User: The target is a DUF1492 domain-containing protein from Eubacteriales.

Target: MADLSPAEILLDSLVPAQRLIKRLQDILKAPVPYVGIDLSQPTKAKIAAFQDNIQSRIDELTAQREKIVGLVKLIPDTTARTVIELRYGLTGSGCQKVPWLDMEELMNYGRHSIFRYHRKGVDQLNQILENGS

Starting nanobody, numbered sequentially: QVQLQESGGGLVQPGGSLRLSCAASGSLGSFVSMGWYRQTPGNQRELVATIILLDVIKYADSLKGRFTISRENAENTVYLQMNSLKPEDTAIYYCKYQSLDSRGTLSVYWGQGTQVTVSS

Co-folded model of the target and the binder:
Amino acid sequence: MADLSPAEILLDSLVPAQRLIKRLQDILKAPVPYVGIDLSQPTKAKIAAFQDNIQSRIDELTAQREKIVGLVKLIPDTTARTVIELRYGLTGSGCQKVPWLDMEELMNYGRHSIFRYHRKGVDQLNQILENGS
Amino acid sequence: QVQLQESGGGLVQPGGSLRLSCAASGSLGSFVSMGWYRQTPGNQRELVATIILLDVIKYADSLKGRFTISRENAENTVYLQMNSLKPEDTAIYYCKYQSLDSRGTLSVYWGQGTQVTVSS
């Protein structure tokens, strides 16, 4: 029951945020707006307002996610940074974590090394958040 | 360039309360964190409380429960509510602001400090 550190909270938000961004983008592509739009006249203005609200949410989520990605790029240890970037899908779609077993294959590292560098990356990110270095 | 304006410090009796505020202005950049540190003579600055991205809040363990940090809806002002003040809380309280610039460089800004003195 240990509390998550600030870095862990930020990292754990990355995949869910990207999944939500994709779902909201899919809603914008749908031919009929979903729940929350009154289809009476003037329908065109109401559809546009709904789409603007969805796009605004996408923009907010994207901007927040990009801030976290920018902080990850500041992790000093190159190997730890790479483990974090791969684990949280930043080198791909971002919609799923890379499983630990796949991490071993991708990086040609054993399990203990992957976990050690992941922990090091988390610790360095916490230092950035608290101290700025 | 970021400027930080702190206010709310002063002299208070043990058991009293103070509310510090810090307003950031200027070229703020992209917000990362904003919070409070304190320093006594001969010691390094220590964390008191900070608000980080996603409204994540971190307190120094020793101050948990007595101090509360909050932020207005805009991302440029933070408050520190200090209750049940003790003489050991006497220190200069500094505001810190952290931001990312467009190049991805993390910048740290400090306020001038506001004195809090807890004495009978």
């Amino acid at each position: 029951m240990a509390d998550l550190s600030p870095a862990e909270i930020l990292l754990d938000s990355l995949v869910p945020a990207q999944r939500l961004i994709k779902r909201l983008q899919d809603i914008l592509k749908a031919p009929v707006p979903y729940v929350g739009i009154d289809l009476s006249q003037p329908t065109k203005a109401k559809i546009a307002a709904f789409q603007d609200n969805i796009q605004s949410r996408i923009d907010e989520l994207t901007a927040q996610r990009e801030k976290i990605v920018g902080l990850v790029k500041l992790i000093p240890d190159t190997t730890a940074r790479t483990v974090i970037e791969l684990r949280y899908g930043l080198t791909g779609s971002g919609c799923q974590k890379v499983p630990w077993l796949d991490m071993e294959e991708l990086m040609n590292y054993g399990r203990h090394s992957i976990f050690r560098y992941h922990r090091k990356g988390v610790d360095q990110l916490n230092q950035i958040l608290e101290n700025g270095s | 360039q970021v400027q930080l304006q702190e206010s709310g410090g002063g002299l208070v009796q043990p058991g009293g309360s103070l509310r510090l505020s810090c307003a950031a202005s200027g070229s703020l950049g992209s917000f990362v964190s904003m919070g409070w540190y304190r320093q006594t003579p001969g010691n390094q600055r220590e964390l008191v409380a900070t608000i980080i991205l996603l409204d994540v809040i971190k307190y120094a363990d020793s101050l948990k429960g007595r101090f509360t940090i909050s932020r207005e809806n805009a991302e440029n002002t933070v408050y520190l509510q200090m209750n049940s003040l003790k003489p050991e809380d006497t220190a200069i309280y500094y505001c810190k602001y952290q931001s990312l610039d467009s190049r991805g460089t993390l910048s740290v800004y400090w306020g001038q400090g506001t004195q809090v003195t807890v004495s009978s």

Reply: Every structure and outcome here is a model's prediction; nothing has been measured.

User: What does Ser33Gln + Leu54Lys do to the binder?

Reply: Ser33 in CDR1 grazes target Leu129, and Leu54 in CDR2 rests against target Leu10 and Gln64. The pair is predicted to diminish binding sharply, so the starting design remains the current lead. No reliable pose emerges. A charge in a partly nonpolar site or crowding at 33 could be responsible.

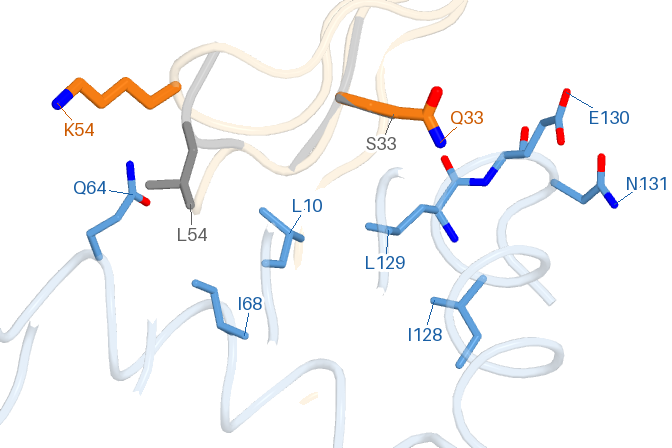
Ser33Gln + Leu54Lys overlaid on the earlier pose, with old side chains gray, new ones orange, and target residues including Leu10, Gln64 and Leu129 blue. Each close-up shows one of several predicted models, with close polar atoms joined by dashes; only those that persist from model to model count as bonds in the text.

User: What about Ile52Leu + Ile57Thr in CDR2?

Reply: Ile52 contacts target Pro6 and Leu129, while Ile57 has no consistent partner. This design is predicted to boost binding and becomes the current lead. Leu52 meets target Pro6 and Leu10, Thr57 brushes target Ile9, and the backbone of binder Phe31 gains a hydrogen bond to target Lys67. Leucine's different branching may fit that helix better, though both substitutions arrive together.

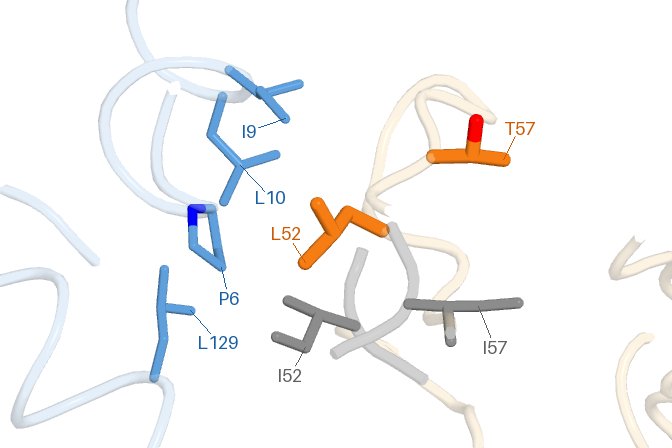
Ile52Leu + Ile57Thr with target Pro6, Ile9, Leu10 and Leu129.

User: And Ser30Asn + Lys96Phe?

Reply: Ser30 in CDR1 hydrogen-bonds to target Lys67, and Lys96 in CDR3 to the target backbone at Leu129 and Glu130. Replacing both is predicted to diminish binding greatly, and neither is kept. The binder cannot be placed with confidence. Phenylalanine's side chain cannot donate lysine's hydrogen bonds, a plausible cost, but Asn30 may contribute.

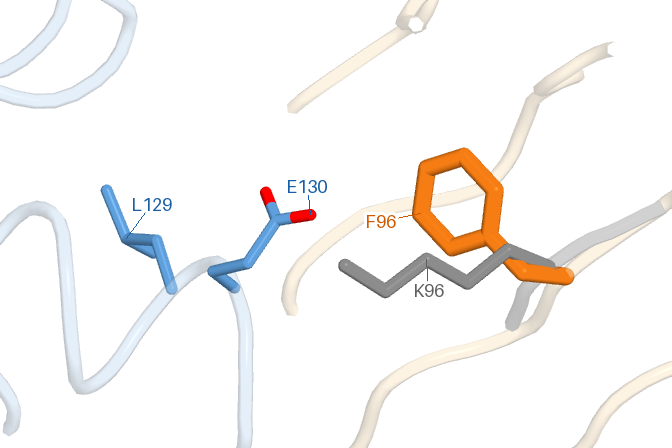
Lys96Phe superimposed on the earlier pose beside target Leu129 and Glu130.

User: How does Gln98Leu fare?

Reply: Gln98 in CDR3 lies against target Leu129 and hydrogen-bonds to its backbone. The substitution is predicted to boost binding, so it joins the current lead. Leu98 gives up the hydrogen bond but retains the packing, suggesting that a nonpolar neighbor suits this target leucine better than an amide, which is costly to strip of water.

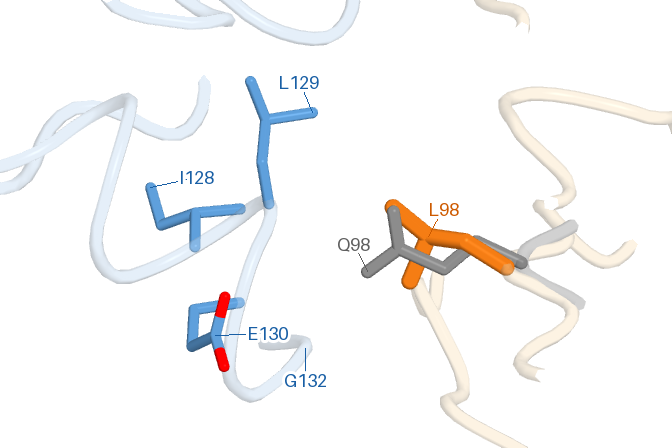
Gln98Leu with target Ile128, Leu129, Glu130 and Gly132.

User: What happens with Phe31Leu + Leu53Arg?

Reply: Phe31 in CDR1 skims target Lys67, while Leu53 in CDR2 presses against target Lys67 and Ile68. Together the substitutions are predicted to diminish binding severely, and the current lead stands. There is no trustworthy pose to inspect, but arginine would bring a positive charge near the target's lysine and could disrupt nonpolar packing.

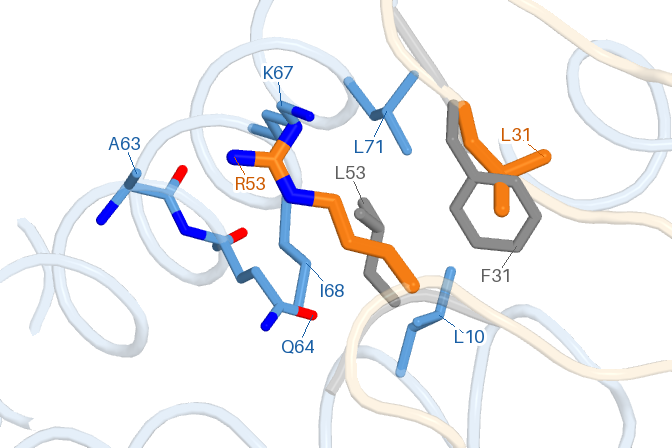
Phe31Leu + Leu53Arg laid over the earlier pose, near target Gln64, Lys67, Ile68 and Leu71.

User: What about Val56Ile + Val108Ala?

Reply: Val56 in CDR2 contacts target Ile9, and Val108 in CDR3 contacts target Asn131. This design is predicted to diminish binding substantially and is dropped. Ile56 reaches target Pro6, Ile9 and Leu10, but Ala108 has no stable contact. Binder Ser30 and Tyr37 also lose their hydrogen bonds to target Lys67 and Glu130, respectively. These losses may outweigh the added packing.

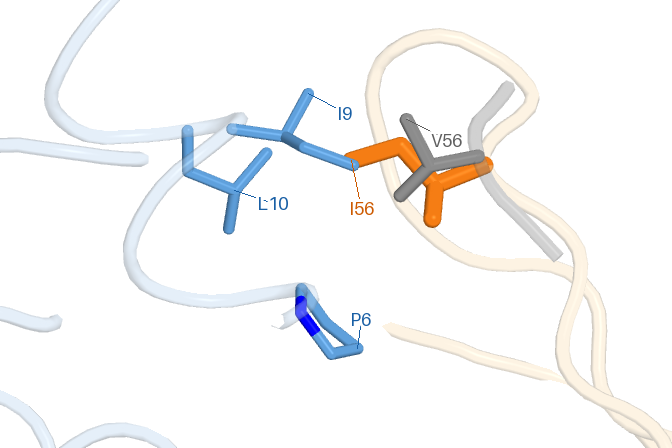
Val56Ile with target Pro6, Ile9 and Leu10, the old binder overlaid on the new pose.

User: And Val108Tyr alone?

Reply: Exchanging the valine beside target Asn131 for tyrosine is predicted to diminish binding sharply, so valine stays. Tyr108 only brushes target Asn131 and Gly132, while target Glu130 loses its salt bridge to binder Lys96 and its packing with binder Tyr37. The ring may be too bulky, unsettling neighboring contacts.

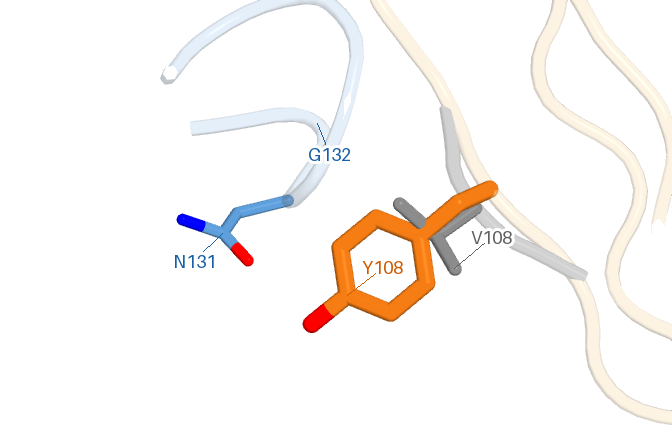
Val108Tyr near target Asn131 and Gly132, with the old binder superimposed on the new pose.

User: What does Phe31Leu + Leu52Tyr do?

Reply: Phe31 lightly touches target Lys67, and Leu52 sits against target Leu10. The combination is predicted to diminish binding and is set aside. Leu31 keeps the light contact, while Tyr52 shifts to target Pro6 and Leu129. Binder Leu53 loses target Ile68, and binder Ser30 loses its hydrogen bond. A larger residue at 52 may displace its neighbors, although its effect is not isolated.

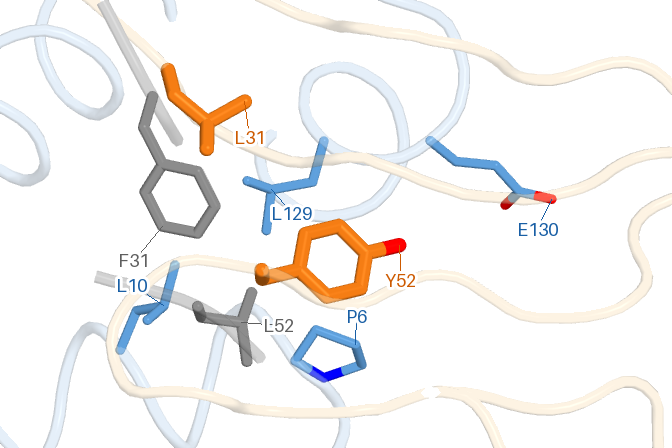
Phe31Leu + Leu52Tyr with target Pro6, Leu10, Leu129 and Glu130.

User: How about Leu54Gly + Leu106Ile?

Reply: Leu54 nestles against target Ala17, Gln64 and Ile68, its backbone hydrogen-bonding to Gln64. Leu106 in CDR3 contacts target Leu71, Ile128 and Gly132, with backbone hydrogen bonds to target Ser133. The pair is predicted to diminish binding, so both leucines remain. The binder adopts a different pose, with Gly54 making only glancing contacts and Ile106 moving to target Pro6 and Leu129. One or both leucines probably help set its orientation.

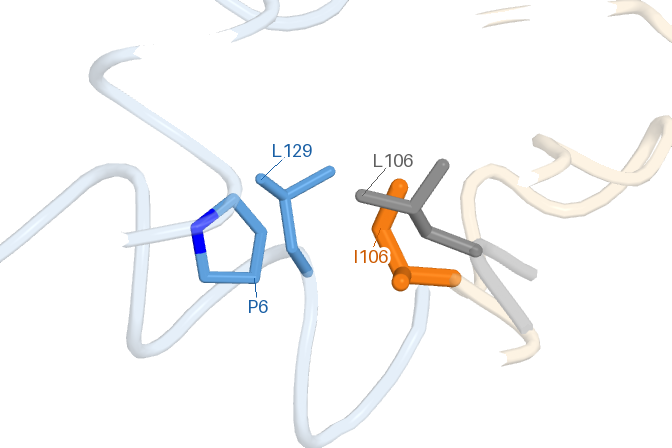
Leu106Ile with target Pro6 and Leu129, the old binder laid over the new pose.

User: What comes of Lys58Tyr + Ser107Asn?

Reply: Lys58 in CDR2 lies along target Pro6 and Ile9 and hydrogen-bonds to the backbone of target Leu4. Ser107 in CDR3 has no regular partner. This design is predicted to boost binding and takes over as the current lead. Tyr58 covers target Ser5, Pro6 and Ile9, while Asn107 remains unengaged. Binder Leu52 adds target Leu129 and binder Val56 adds target Leu10, although the hydrogen bonds to target Ser133 disappear. Aromatic rings often pack well against proline, which could explain the gain, but Asn107 cannot be excluded.

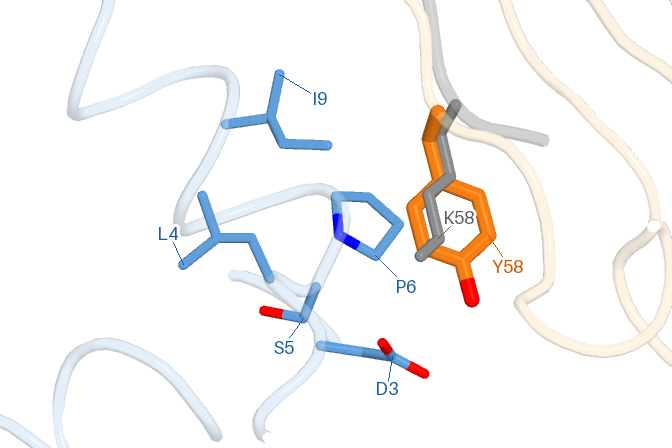
Lys58Tyr beside target Leu4, Ser5, Pro6 and Ile9.

User: And Leu53Asp + Lys96Arg?

Reply: Leu53 contacts target Gln64, Lys67 and Ile68. Lys96 hydrogen-bonds to the target backbone at Leu129 and Glu130 and forms a salt bridge with the latter. The substitutions are predicted to diminish binding greatly and are discarded. Asp53 trades its packing for a salt bridge to target Lys67, while Arg96 keeps the backbone bonds but loses its salt bridge. The new charge pair apparently cannot repay those losses.

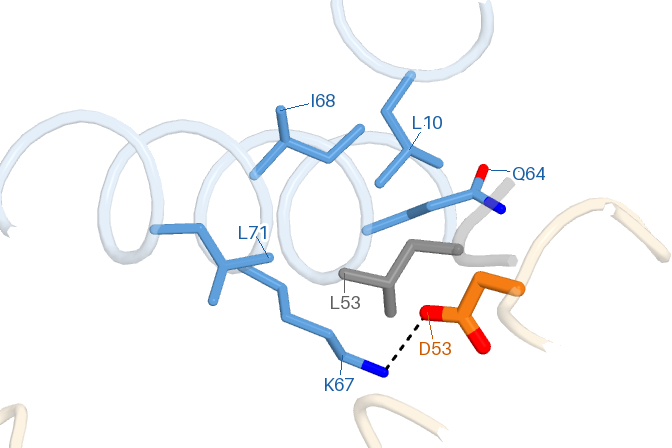
Leu53Asp among target Gln64, Lys67, Ile68 and Leu71.

User: What about Asp55Ile + Tyr58Gly?

Reply: In CDR2, Asp55 just reaches target Gln64, and Tyr58 spans target Ser5, Pro6 and Ile9. Changing both is predicted to diminish binding severely, leaving the current lead in place. No dependable pose results. Removing the ring probably sacrifices packing, though this design cannot separate that from the substitution at 55.

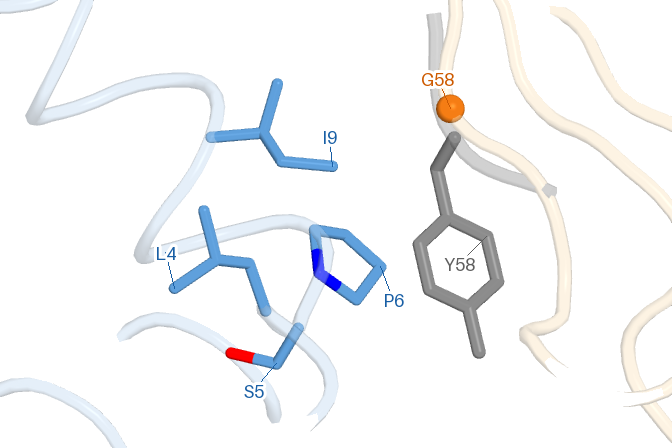
Tyr58Gly overlaid on the earlier pose, with target Leu4, Ser5, Pro6 and Ile9.

User: What does Thr57Ile do?

Reply: Thr57 only grazes target Ile9. Restoring isoleucine is predicted to leave binding about the same, so threonine is retained. Ile57 makes the same faint contact. This suggests that Ile52Leu supplied the earlier gain from Ile52Leu + Ile57Thr, although the surrounding sequence now differs.

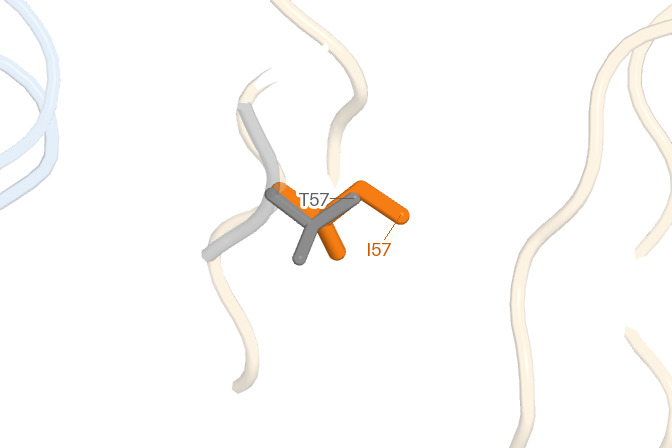
Thr57Ile, with no target residue near enough to draw.

User: And Tyr58Gly by itself?

Reply: Taking the ring away from target Ser5, Pro6 and Ile9 is predicted to diminish binding sharply, so tyrosine stays. Gly58 scarcely reaches target Ile9, and binder Leu52 and Val56 lose target Leu129 and Leu10, respectively. This substitution alone is therefore enough for a large predicted loss, perhaps because tyrosine both covers the target and steadies neighboring CDR2 residues.

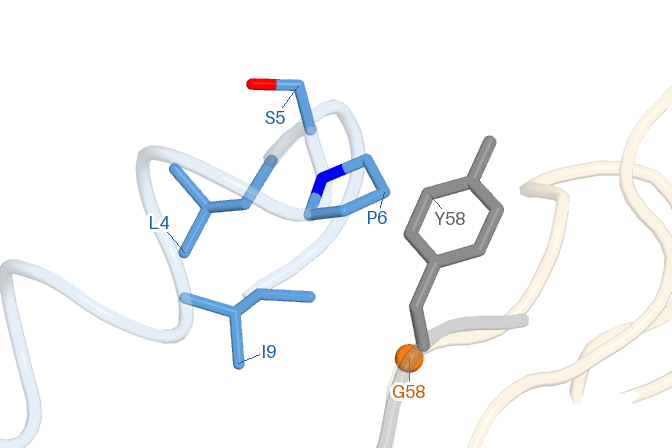
Tyr58Gly with target Leu4, Ser5, Pro6 and Ile9.

User: How does Thr105Ile fare?

Reply: Thr105 in CDR3 makes no lasting target contact. Predicted binding is essentially unchanged, and the current lead keeps threonine. Ile105 finds no partner either, so its extra nonpolar surface presumably has nothing to act on.

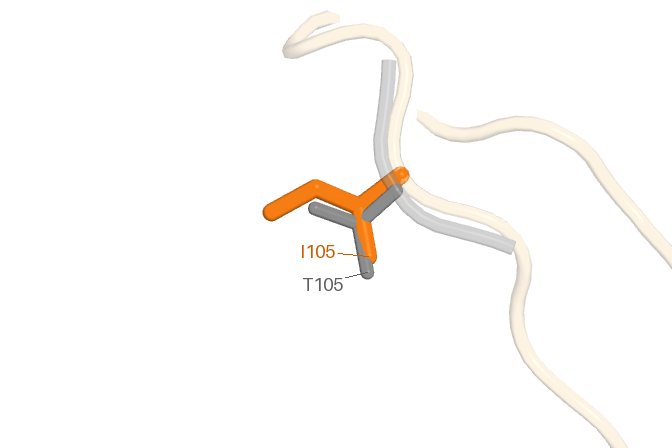
Thr105Ile, without any target residue close enough to show.

User: What about Val32Leu + Leu54Ile?

Reply: Val32 in CDR1 brushes target Leu71 and Leu129. Leu54 fits against target Ser13, Ala17, Gln64 and Ile68, with a backbone hydrogen bond to Gln64. This pair is predicted to diminish binding greatly and is not adopted. Leu32 settles against target Leu71. Ile54 keeps the hydrogen bond but loses target Ser13 and Ala17. Isoleucine branches nearer the backbone and may span this site less well, though Leu32 could share the blame.

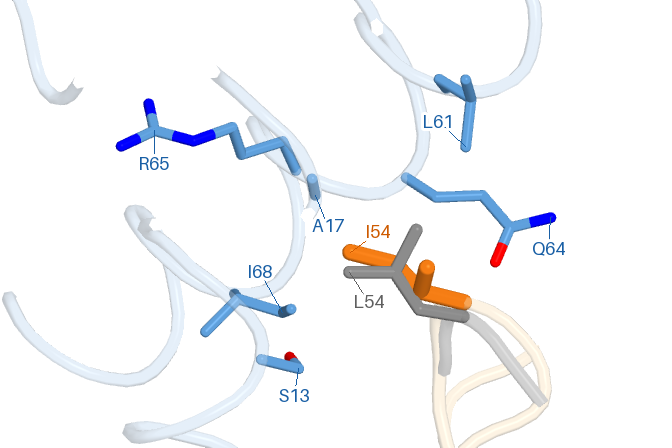
Leu54Ile among target Ser13, Ala17, Gln64 and Ile68.

User: Which design is best overall?

Reply: The one carrying Ile52Leu + Ile57Thr + Lys58Tyr + Gln98Leu + Ser107Asn. Together these are predicted to boost binding greatly over the start, with a confidently modelled interface.

Final nanobody: QVQLQESGGGLVQPGGSLRLSCAASGSLGSFVSMGWYRQTPGNQRELVATILLLDVTYYADSLKGRFTISRENAENTVYLQMNSLKPEDTAIYYCKYLSLDSRGTLNVYWGQGTQVTVSS

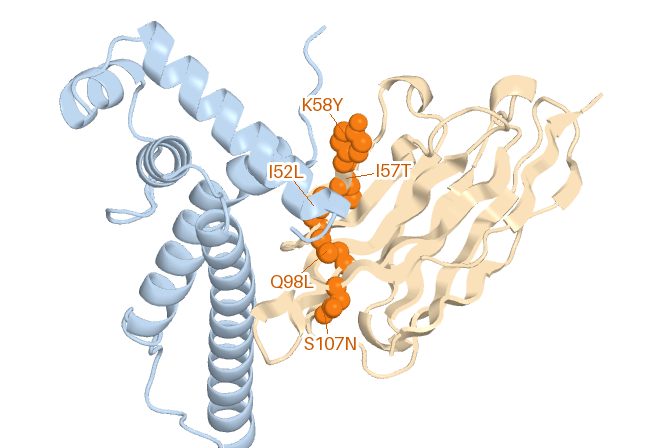
The whole final complex, with the target pale blue, the binder pale orange and side chains that differ from the start as orange spheres.

User: What does this target want from a binder?

Reply: The predictions favor a closely fitted, largely nonpolar CDR2. That means leucine at 52 against target Leu10 and Leu129, leucines at 53 and 54 around target Gln64 and Ile68, valine at 56 against target Ile9 and Leu10, and tyrosine at 58 over target Pro6.

In CDR3, they favor leucine over glutamine at 98, beside target Leu129, along with leucine at 106 against target Leu71 and Leu74 and a compact valine at 108 against target Asn131. Polar contacts complete the modelled interface: binder Ser30 with target Lys67, and binder Lys96 and framework Tyr37 with target Glu130. Binder positions 57 and 105 accept either threonine or isoleucine.

The predictions argue most directly against glycine at 58 and tyrosine at 108. They also disfavor designs that put a charge at 53 or 54, otherwise reshape Leu54, or replace Lys96, although that evidence comes only from paired substitutions.